Our target is a RidA family protein, with this sequence: MRQNIGGTSKWESVVGYSRAVRLGQQVFVAGTTATVEGEVVHVGDAAQQTRVILDIIGAALAQAGATLNDVVRTRIYVTDISRWEEVGRVHGEVFGEVRPATSMVQVAALIDPRLLVEIEADAVVPEQR

We start from this 63-residue minibinder: SIIEEIIRKAEKRDGFPVDSYKAVFVRLANGDHRLFVVFTFEDGRSTLWVADSNGEISIYLIN

Backbone model:
């Protein structure tokens, strides 16, 4: 069955989106930034923004009955691709064993100019869970 | 246990009994781990607590 997971943003009801959606064994986590309680954290620090992002994604997955180790796809959006290694090393700290299908690309902007990284993730939960 | 400690800290900080929680342990590829604990209160609010391999506890999300 379908389960919509809500987050903290007031924009969820206005724009019409969820933090994550689970449909059967599949979980889709919305694009996630280093925004905590409405504030950008770790301004200027791509690595720490990535760590916060992956923790928020992990929490959304937990609410959906999944874990970071169920992730099969990540898409990474950066504002400065020359800093890819800062982001990629943190991604590897989390996913070095599960190794999801991943892309990283530069975008013209994220919703707030202080955001350096945005990540979305897809997971597939084994049937036993 | 670490979950009982996190519950005690959450109740003390929020001044409010935890109604229910979900806890997920995840081992990261670099050997660290995360314990994700999502607390839900009767009013529908949720808090996220994360503990790392050093036992450091942080809060990222209040719904």
């Amino acid at each position: 069955m379908r389960q919509n997971i809500g987050g903290t943003s007031k924009w969820e009801s206005v724009v019409g989106y969820s933090r994550a959606v689970r449909l059967g064994q599949q979980v889709f986590v919305a694009g996630t930034t280093a925004t905590v309680e409405g504030e950008v954290v770790h301004v200027g620090d791509a690595a720490q923004q990535t760590r916060v992002i992956l923790d928020i994604i992990g929490a959304a997955l937990a609410q959906a009955g999944a874990t970071l180790n169920d992730v099969v796809r990540t898409r990474i959006y950066v504002t400065d691709i020359s800093r890819w290694e800062e982001v990629g090393r943190v991604h590897g700290e989390v996913f070095g064993e599960v190794r999801p299908a991943t892309s990283m690309v530069q975008v013209a902007a994220l919703i707030d100019p202080r955001l350096l990284v945005e990540i979305e993730a897809d997971a597939v939960v084994p049937e036993q869970r | 246990s670490i979950i009982e400690e996190i519950i005690r800290k959450a109740e003390k900080r929020d001044g409010f009994p935890v109604d229910s929680y979900k806890a997920v342990f995840v081992r990261l590829a670099n050997g660290d781990h995360r314990l994700f604990v999502v607390f839900t209160f009767e009013d529908g609010r949720s808090t996220l607590w994360v503990a790392d391999s050093n036992g450091e506890i942080s809060i990222y999300l209040i719904n």

Picture the binder laying four strands across the target. Its F36, V38, L48 and Y60 meet a target helix that includes D55, G58, A59 and Q63, and its R34 forms a salt bridge with that D55. Alongside, the binder's first strand passes target T67 and N69, then leads into a loop that hydrogen-bonds to the backbone of target E93 and V94.

Every structure and outcome here comes from computation, with no laboratory measurement behind it. We compare each variant with the best design so far, which we call the reference.

## V24M on the first strand

V24M is worth a look, because it is predicted to impair binding. The binder's valine rests against target A62 and T67. With methionine, the binder cannot be placed reliably, so we have no new contacts to inspect. Perhaps the longer side chain fits poorly here. We keep valine.

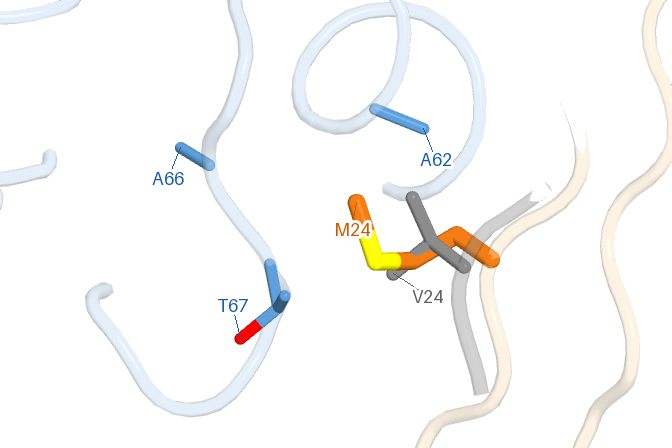
V24M beside target A62, A66 and T67, with the old side chain in gray, the new one in orange and target residues in blue. Dashes in these pictures mark polar contacts in a single prediction; a bond that most other predictions lack is treated as absent in the text.

## L48V on the third strand

Should we make L48V, recognition of the target is expected to improve greatly. Leucine touches target A59, while the shorter valine touches both A59 and Q63. Binder F36 and V38 also gain target A62, although F36 and Y60 give up some other contacts. A smaller side chain may let the sheet settle better against the helix. This variant becomes the reference.

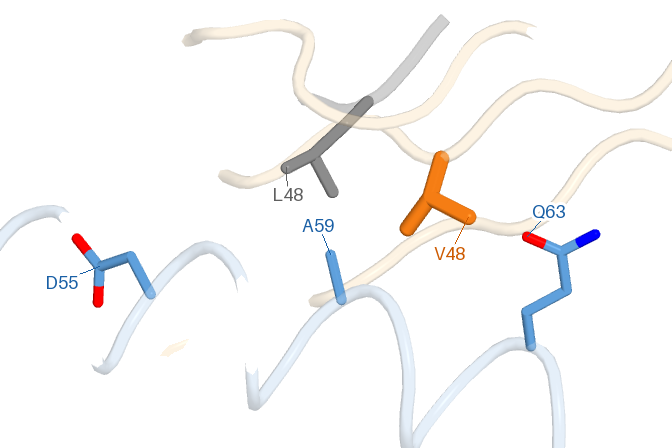
L48V with target D55, A59 and Q63.

## L28R with V38M

For predicted binding, L28R together with V38M is very harmful. In the reference, binder L28 lies against target V94, and binder V38 against target A62 and Q63. The variant has no dependable bound arrangement. Either a charge at a nonpolar contact or extra length against the helix could be responsible, and we take neither forward.

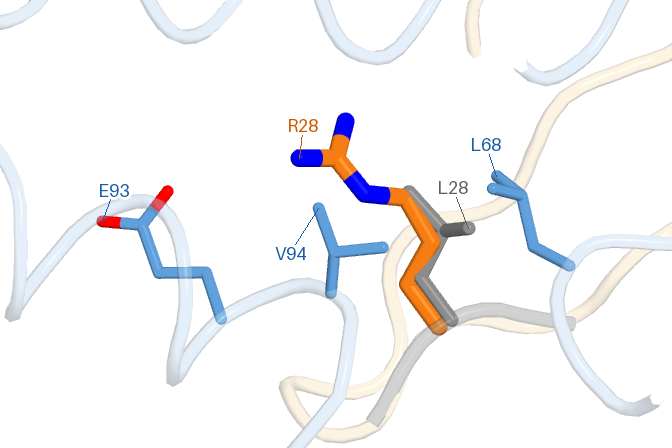
L28R with target L68, E93 and V94.

## V26L on the first strand

V26L deserves a look, because it weakens modelled binding. The side chain's contacts shift from target T67 and L68 to L68 and N69. Two hydrogen bonds from the binder's backbone disappear, R27 to target N69 and A29 to target V94, and binder V24 loses target A62. The extra carbon plausibly nudges this whole edge out of place, so valine stays.

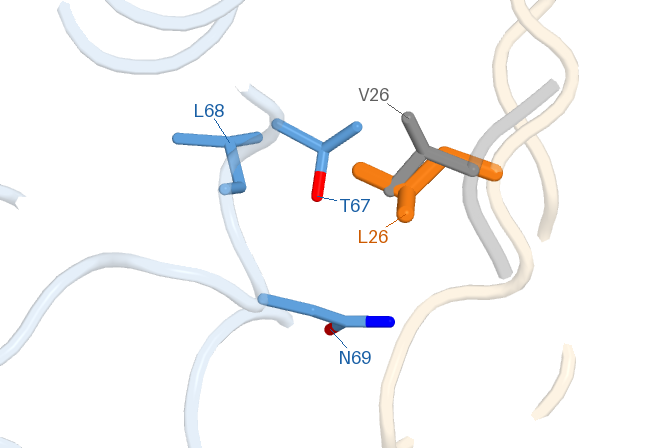
V26L beside target T67, L68 and N69.

## Y60L on the fourth strand

If we make Y60L, predicted recognition improves. Leucine gives up tyrosine's contact with target V36 but holds on to D55, I56 and A59. Farther along, binder I62 gains a backbone hydrogen bond to target T8 and a contact with target E37. Removing the ring may help the strand's end seat itself. We add Y60L to the reference.

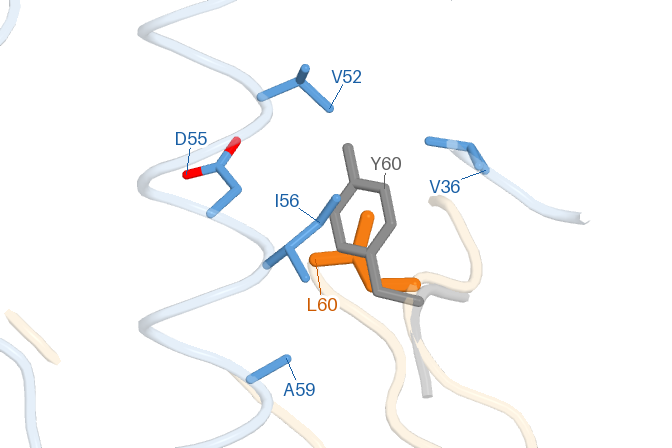
Y60L among target V36, V52, D55, I56 and A59.

## I59L with I62S

For binding, the pair I59L and I62S is predicted to be beneficial. Binder position 59 only grazes target V36 and E37, before and after. At binder position 62, serine loses the E37 contact but adds a backbone-to-backbone hydrogen bond with target T8. Between them, binder L61 gains target I56. We cannot divide the credit, and both substitutions enter the reference.

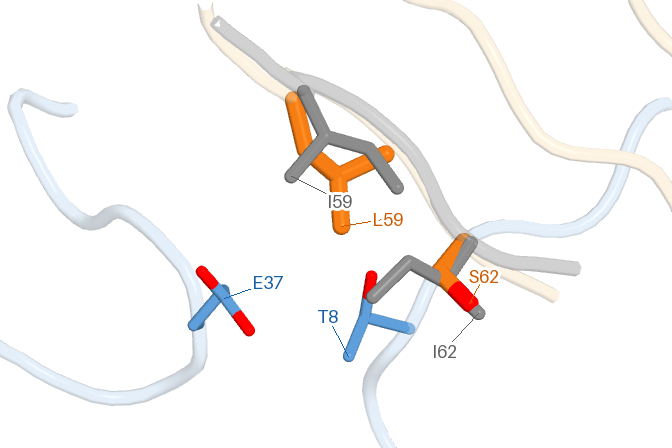
I62S and I59L with target T8 and E37.

## L60G on the fourth strand

L60G merits attention, because it is expected to impair binding. Leucine covers target D55, I56 and A59, whereas glycine scarcely reaches the last two. Binder L61 also loses target I56, and binder N63 leaves target G6 and G7. Glycine removes nonpolar surface and probably loosens the strand. We keep L60.

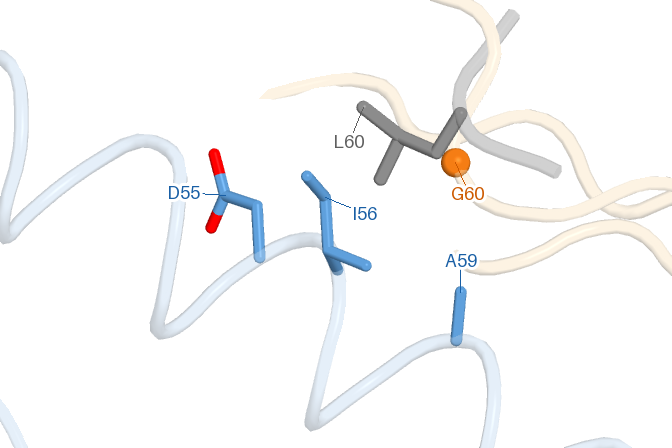
L60G facing target D55, I56 and A59.

## L61K with S62I

Should L61K and S62I be made together, modelled recognition deteriorates sharply. Binder position 61 leaves target I56, A59 and A60 for T8 and E37. Binder position 62 trades its hydrogen bonds with target T8 for contact with Q63. The strand's end appears to rearrange, perhaps because lysine suits that nonpolar patch poorly, though either substitution could contribute. The reference stands.

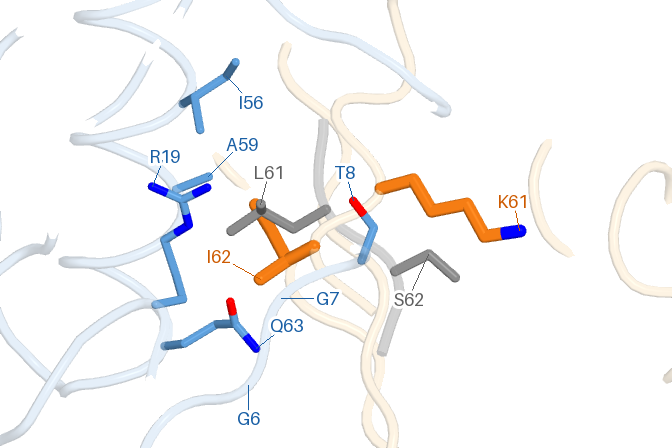
L61K and S62I with target residues including T8, I56, A59 and Q63.

## S46Q on the third strand

For predicted binding, S46Q makes little difference. Serine and glutamine both hydrogen-bond to target Q63, so either polar side chain seems able to do the job. Binder S62 loses one bond to target T8, and binder N63 loses target G6 and G7, at no clear cost. We stay with serine.

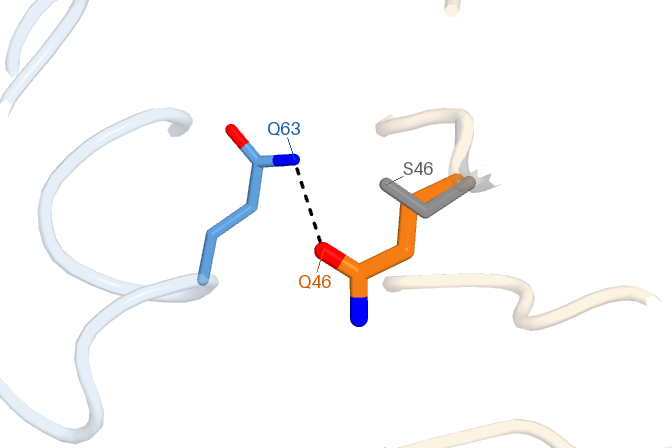
S46Q beside target Q63.

## F39A on the second strand

F39A is worth a look, because it improves predicted binding. Neither phenylalanine nor alanine makes a lasting contact with the target, so the contacts do not explain this result. An effect on the binder's own packing is possible, but that is a guess. F39A joins the reference.

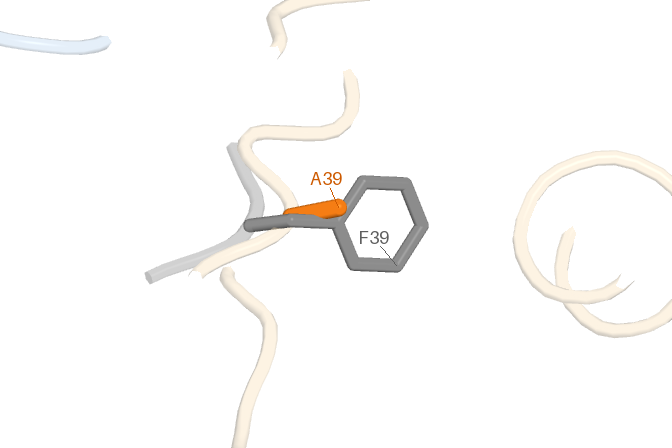
F39A in the binder, with no target residue near enough to draw.

## L59S with L60Y

If we make both L59S and L60Y, recognition is expected to deteriorate severely. Serine loses leucine's contact with target E37, and binder R13 loses the salt bridge it makes to E37 in the reference. Tyrosine reaches target V36 but leaves A59, while binder L61 loses target I56 and gains R19. Tyrosine has already compared poorly with leucine here, though both substitutions may share the blame. We keep both leucines.

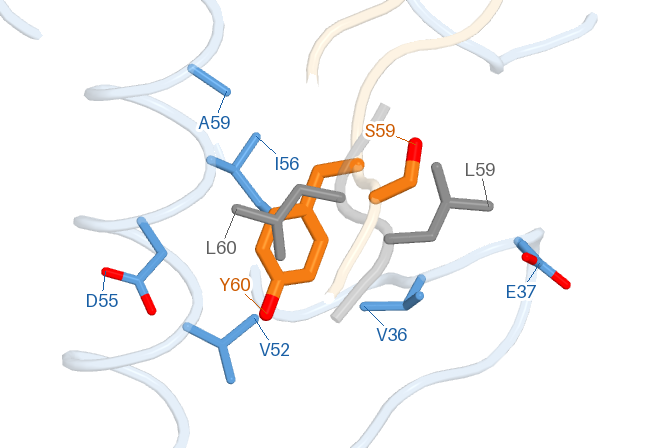
L60Y and L59S with target V36, E37, V52, D55, I56 and A59.

## A29S in the loop

For modelled binding, A29S is essentially inconsequential. Alanine's backbone bonds to those of target E93 and V94. Serine keeps only the V94 link, but its hydroxyl adds bonds to the target backbone at V94, G96 and E97. Binder V26 meanwhile loses target L68. The gains may simply offset the losses and the cost of taking a hydroxyl out of water. Alanine stays.

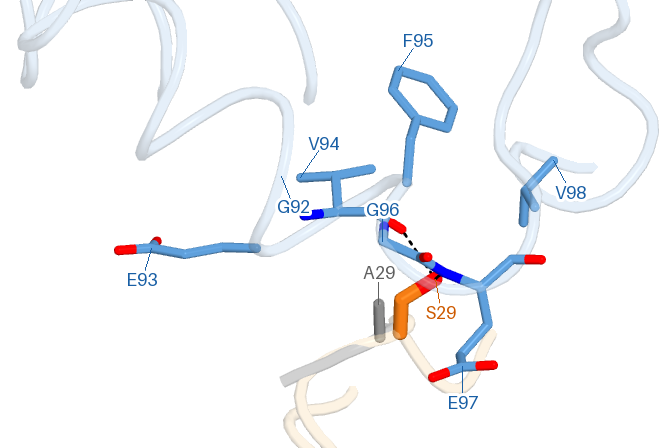
A29S beside the target stretch from G92 to V98.

## L59A on the fourth strand

L59A deserves attention, because it greatly impairs predicted binding. Leucine rests on target E37, while alanine only brushes target V36. Binder S46 also loses its hydrogen bond to target Q63, and binder L61 loses target I56. This single substitution suggests that bulk at binder position 59 helps hold the sheet in place, which would fit the L59S variant too. We retain leucine.

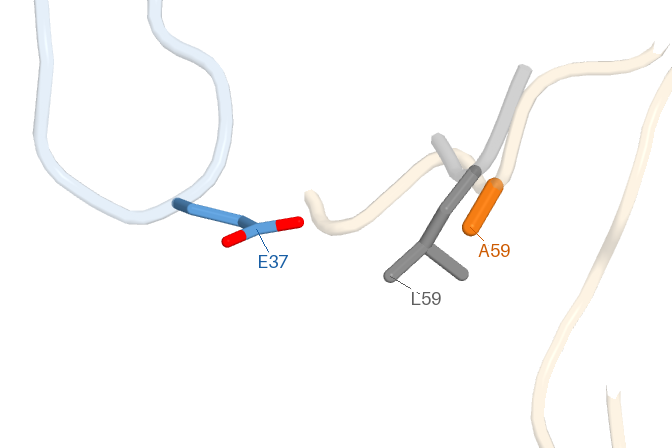
L59A beside target E37.

## A29S with L61K

Should we combine A29S and L61K, computed recognition deteriorates. Serine makes the same bonds as before. Lysine again abandons target I56, A59 and A60, now touching G7 and T8 and bonding to the backbone of G6. Binder S62 gains bonds to target E37, but binder V24, V26 and R34 each lose some packing. Since A29S alone changes little, lysine is the likelier cause. Neither is kept.

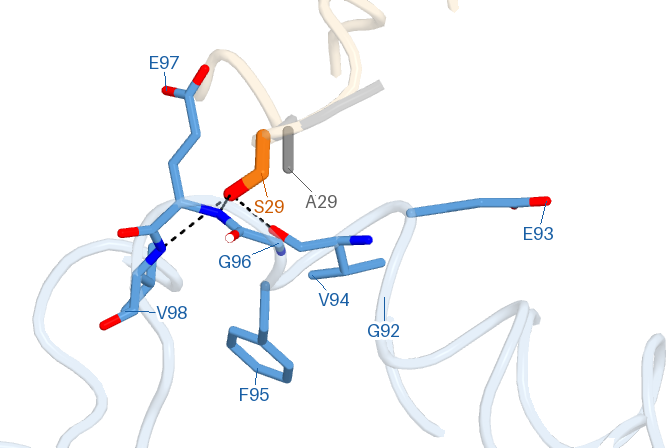
A29S, one substitution of this pair, with target G92 through V98.

## K22V on the first strand

For binding, K22V is predicted to be harmful. In the reference, the lysine hydrogen-bonds to the backbone of target A62, near the end of the helix. Valine makes no persistent contact. Helix ends of this kind expose carbonyl oxygens, which probably suit a long side chain tipped with positive charge. Lysine stays.

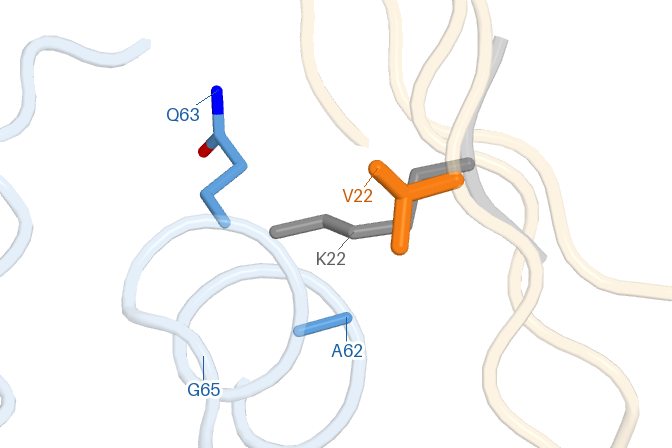
K22V near target A62, Q63 and G65.

## F36W on the second strand

F36W is worth a look, because it leaves predicted binding about where it is. Both rings cover target G58, A59 and L68. Tryptophan swaps packing against target D55 for a bond to its backbone and loses A62, while binder V26 and A29 lose target L68 and E97, respectively. The small G58 and A59 seem to leave room for either ring. We keep phenylalanine.

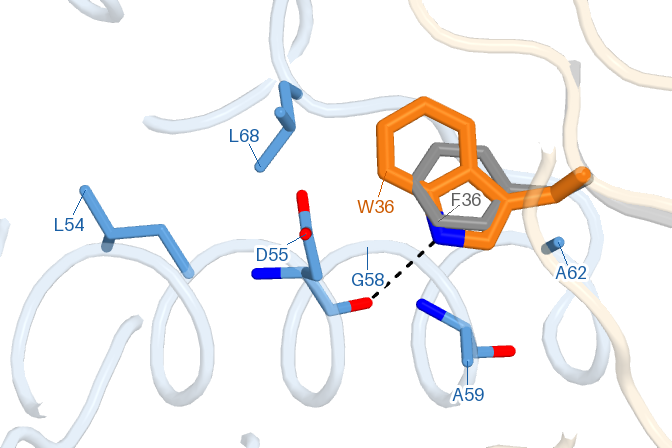
F36W with target L54, D55, G58, A59, A62 and L68.

## S62N on the fourth strand

If we make S62N, recognition is expected to continue much as before. Serine's backbone hydrogen-bonds to target T8, whereas asparagine only skims G7 and T8. Those bonds therefore look dispensable in this setting, a reason for caution in crediting them with the earlier gain. The reference keeps serine.

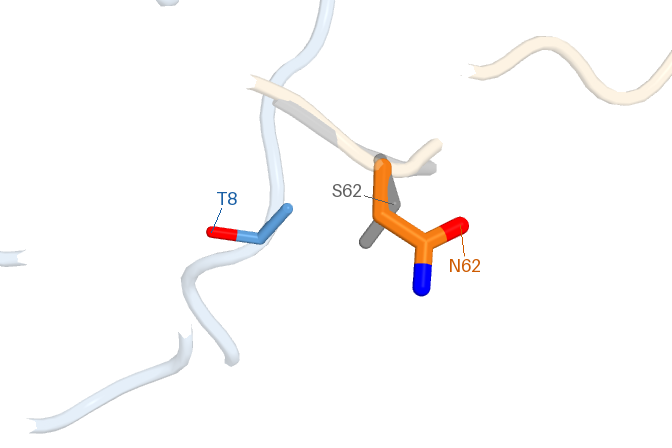
S62N beside target T8.

## N63L in the binder's tail

For computed binding, N63L is harmful. Asparagine lies against target G7, while leucine hardly meets G7 or T8, and binder S46 loses its bond to target Q63. A polar residue may better suit this glycine-containing loop, which offers leucine little to grip. We keep asparagine.

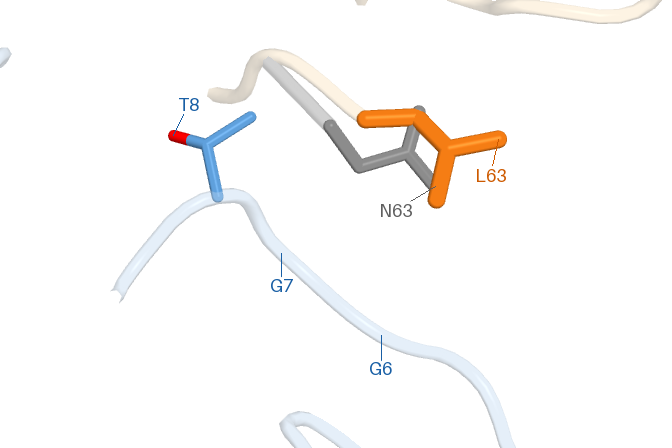
N63L near target G6, G7 and T8.

## What this target wants

The best design of the series carries F39A, L48V, I59L, Y60L and I62S. It is predicted to bind far better than the start, and its interface is modelled with confidence.

Here is its sequence: SIIEEIIRKAEKRDGFPVDSYKAVFVRLANGDHRLFVVATFEDGRSTVWVADSNGEISLLLSN

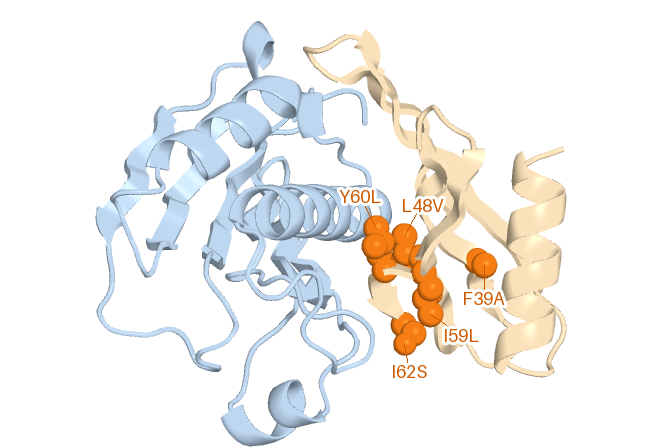
The whole final complex, with the target in pale blue, the binder in pale orange and side chains that differ from the start as orange spheres.

The predictions favor a sheet whose nonpolar side chains are sized to the target helix and its neighboring loop. On the binder, that means compact valines at 24, 26 and 48, with V38 alongside, and an aromatic ring at 36 over target G58 and A59. They also favor three leucines in a row: binder L59 against target E37, and binder L60 and L61 over the patch around target I56 and A59. Alanine is preferred to phenylalanine at binder position 39, for reasons the contacts leave open.

Around that core, the predictions favor binder K22 at the helix end and asparagine at binder position 63. The modelled interface also has salt bridges from binder R13 and R34 to target E37 and D55, and backbone hydrogen bonds from binder R27, A29 and N30. Binder positions 29, 46 and 62 tolerate the polar alternatives we have seen.

What the predictions discourage in the binder is extra length at 24, 26 or 48, a small residue at 59, glycine or tyrosine at 60, and nonpolar replacements at 22 or 63. Lysine at 61 is probably best avoided too, as is the pairing of L28R with V38M.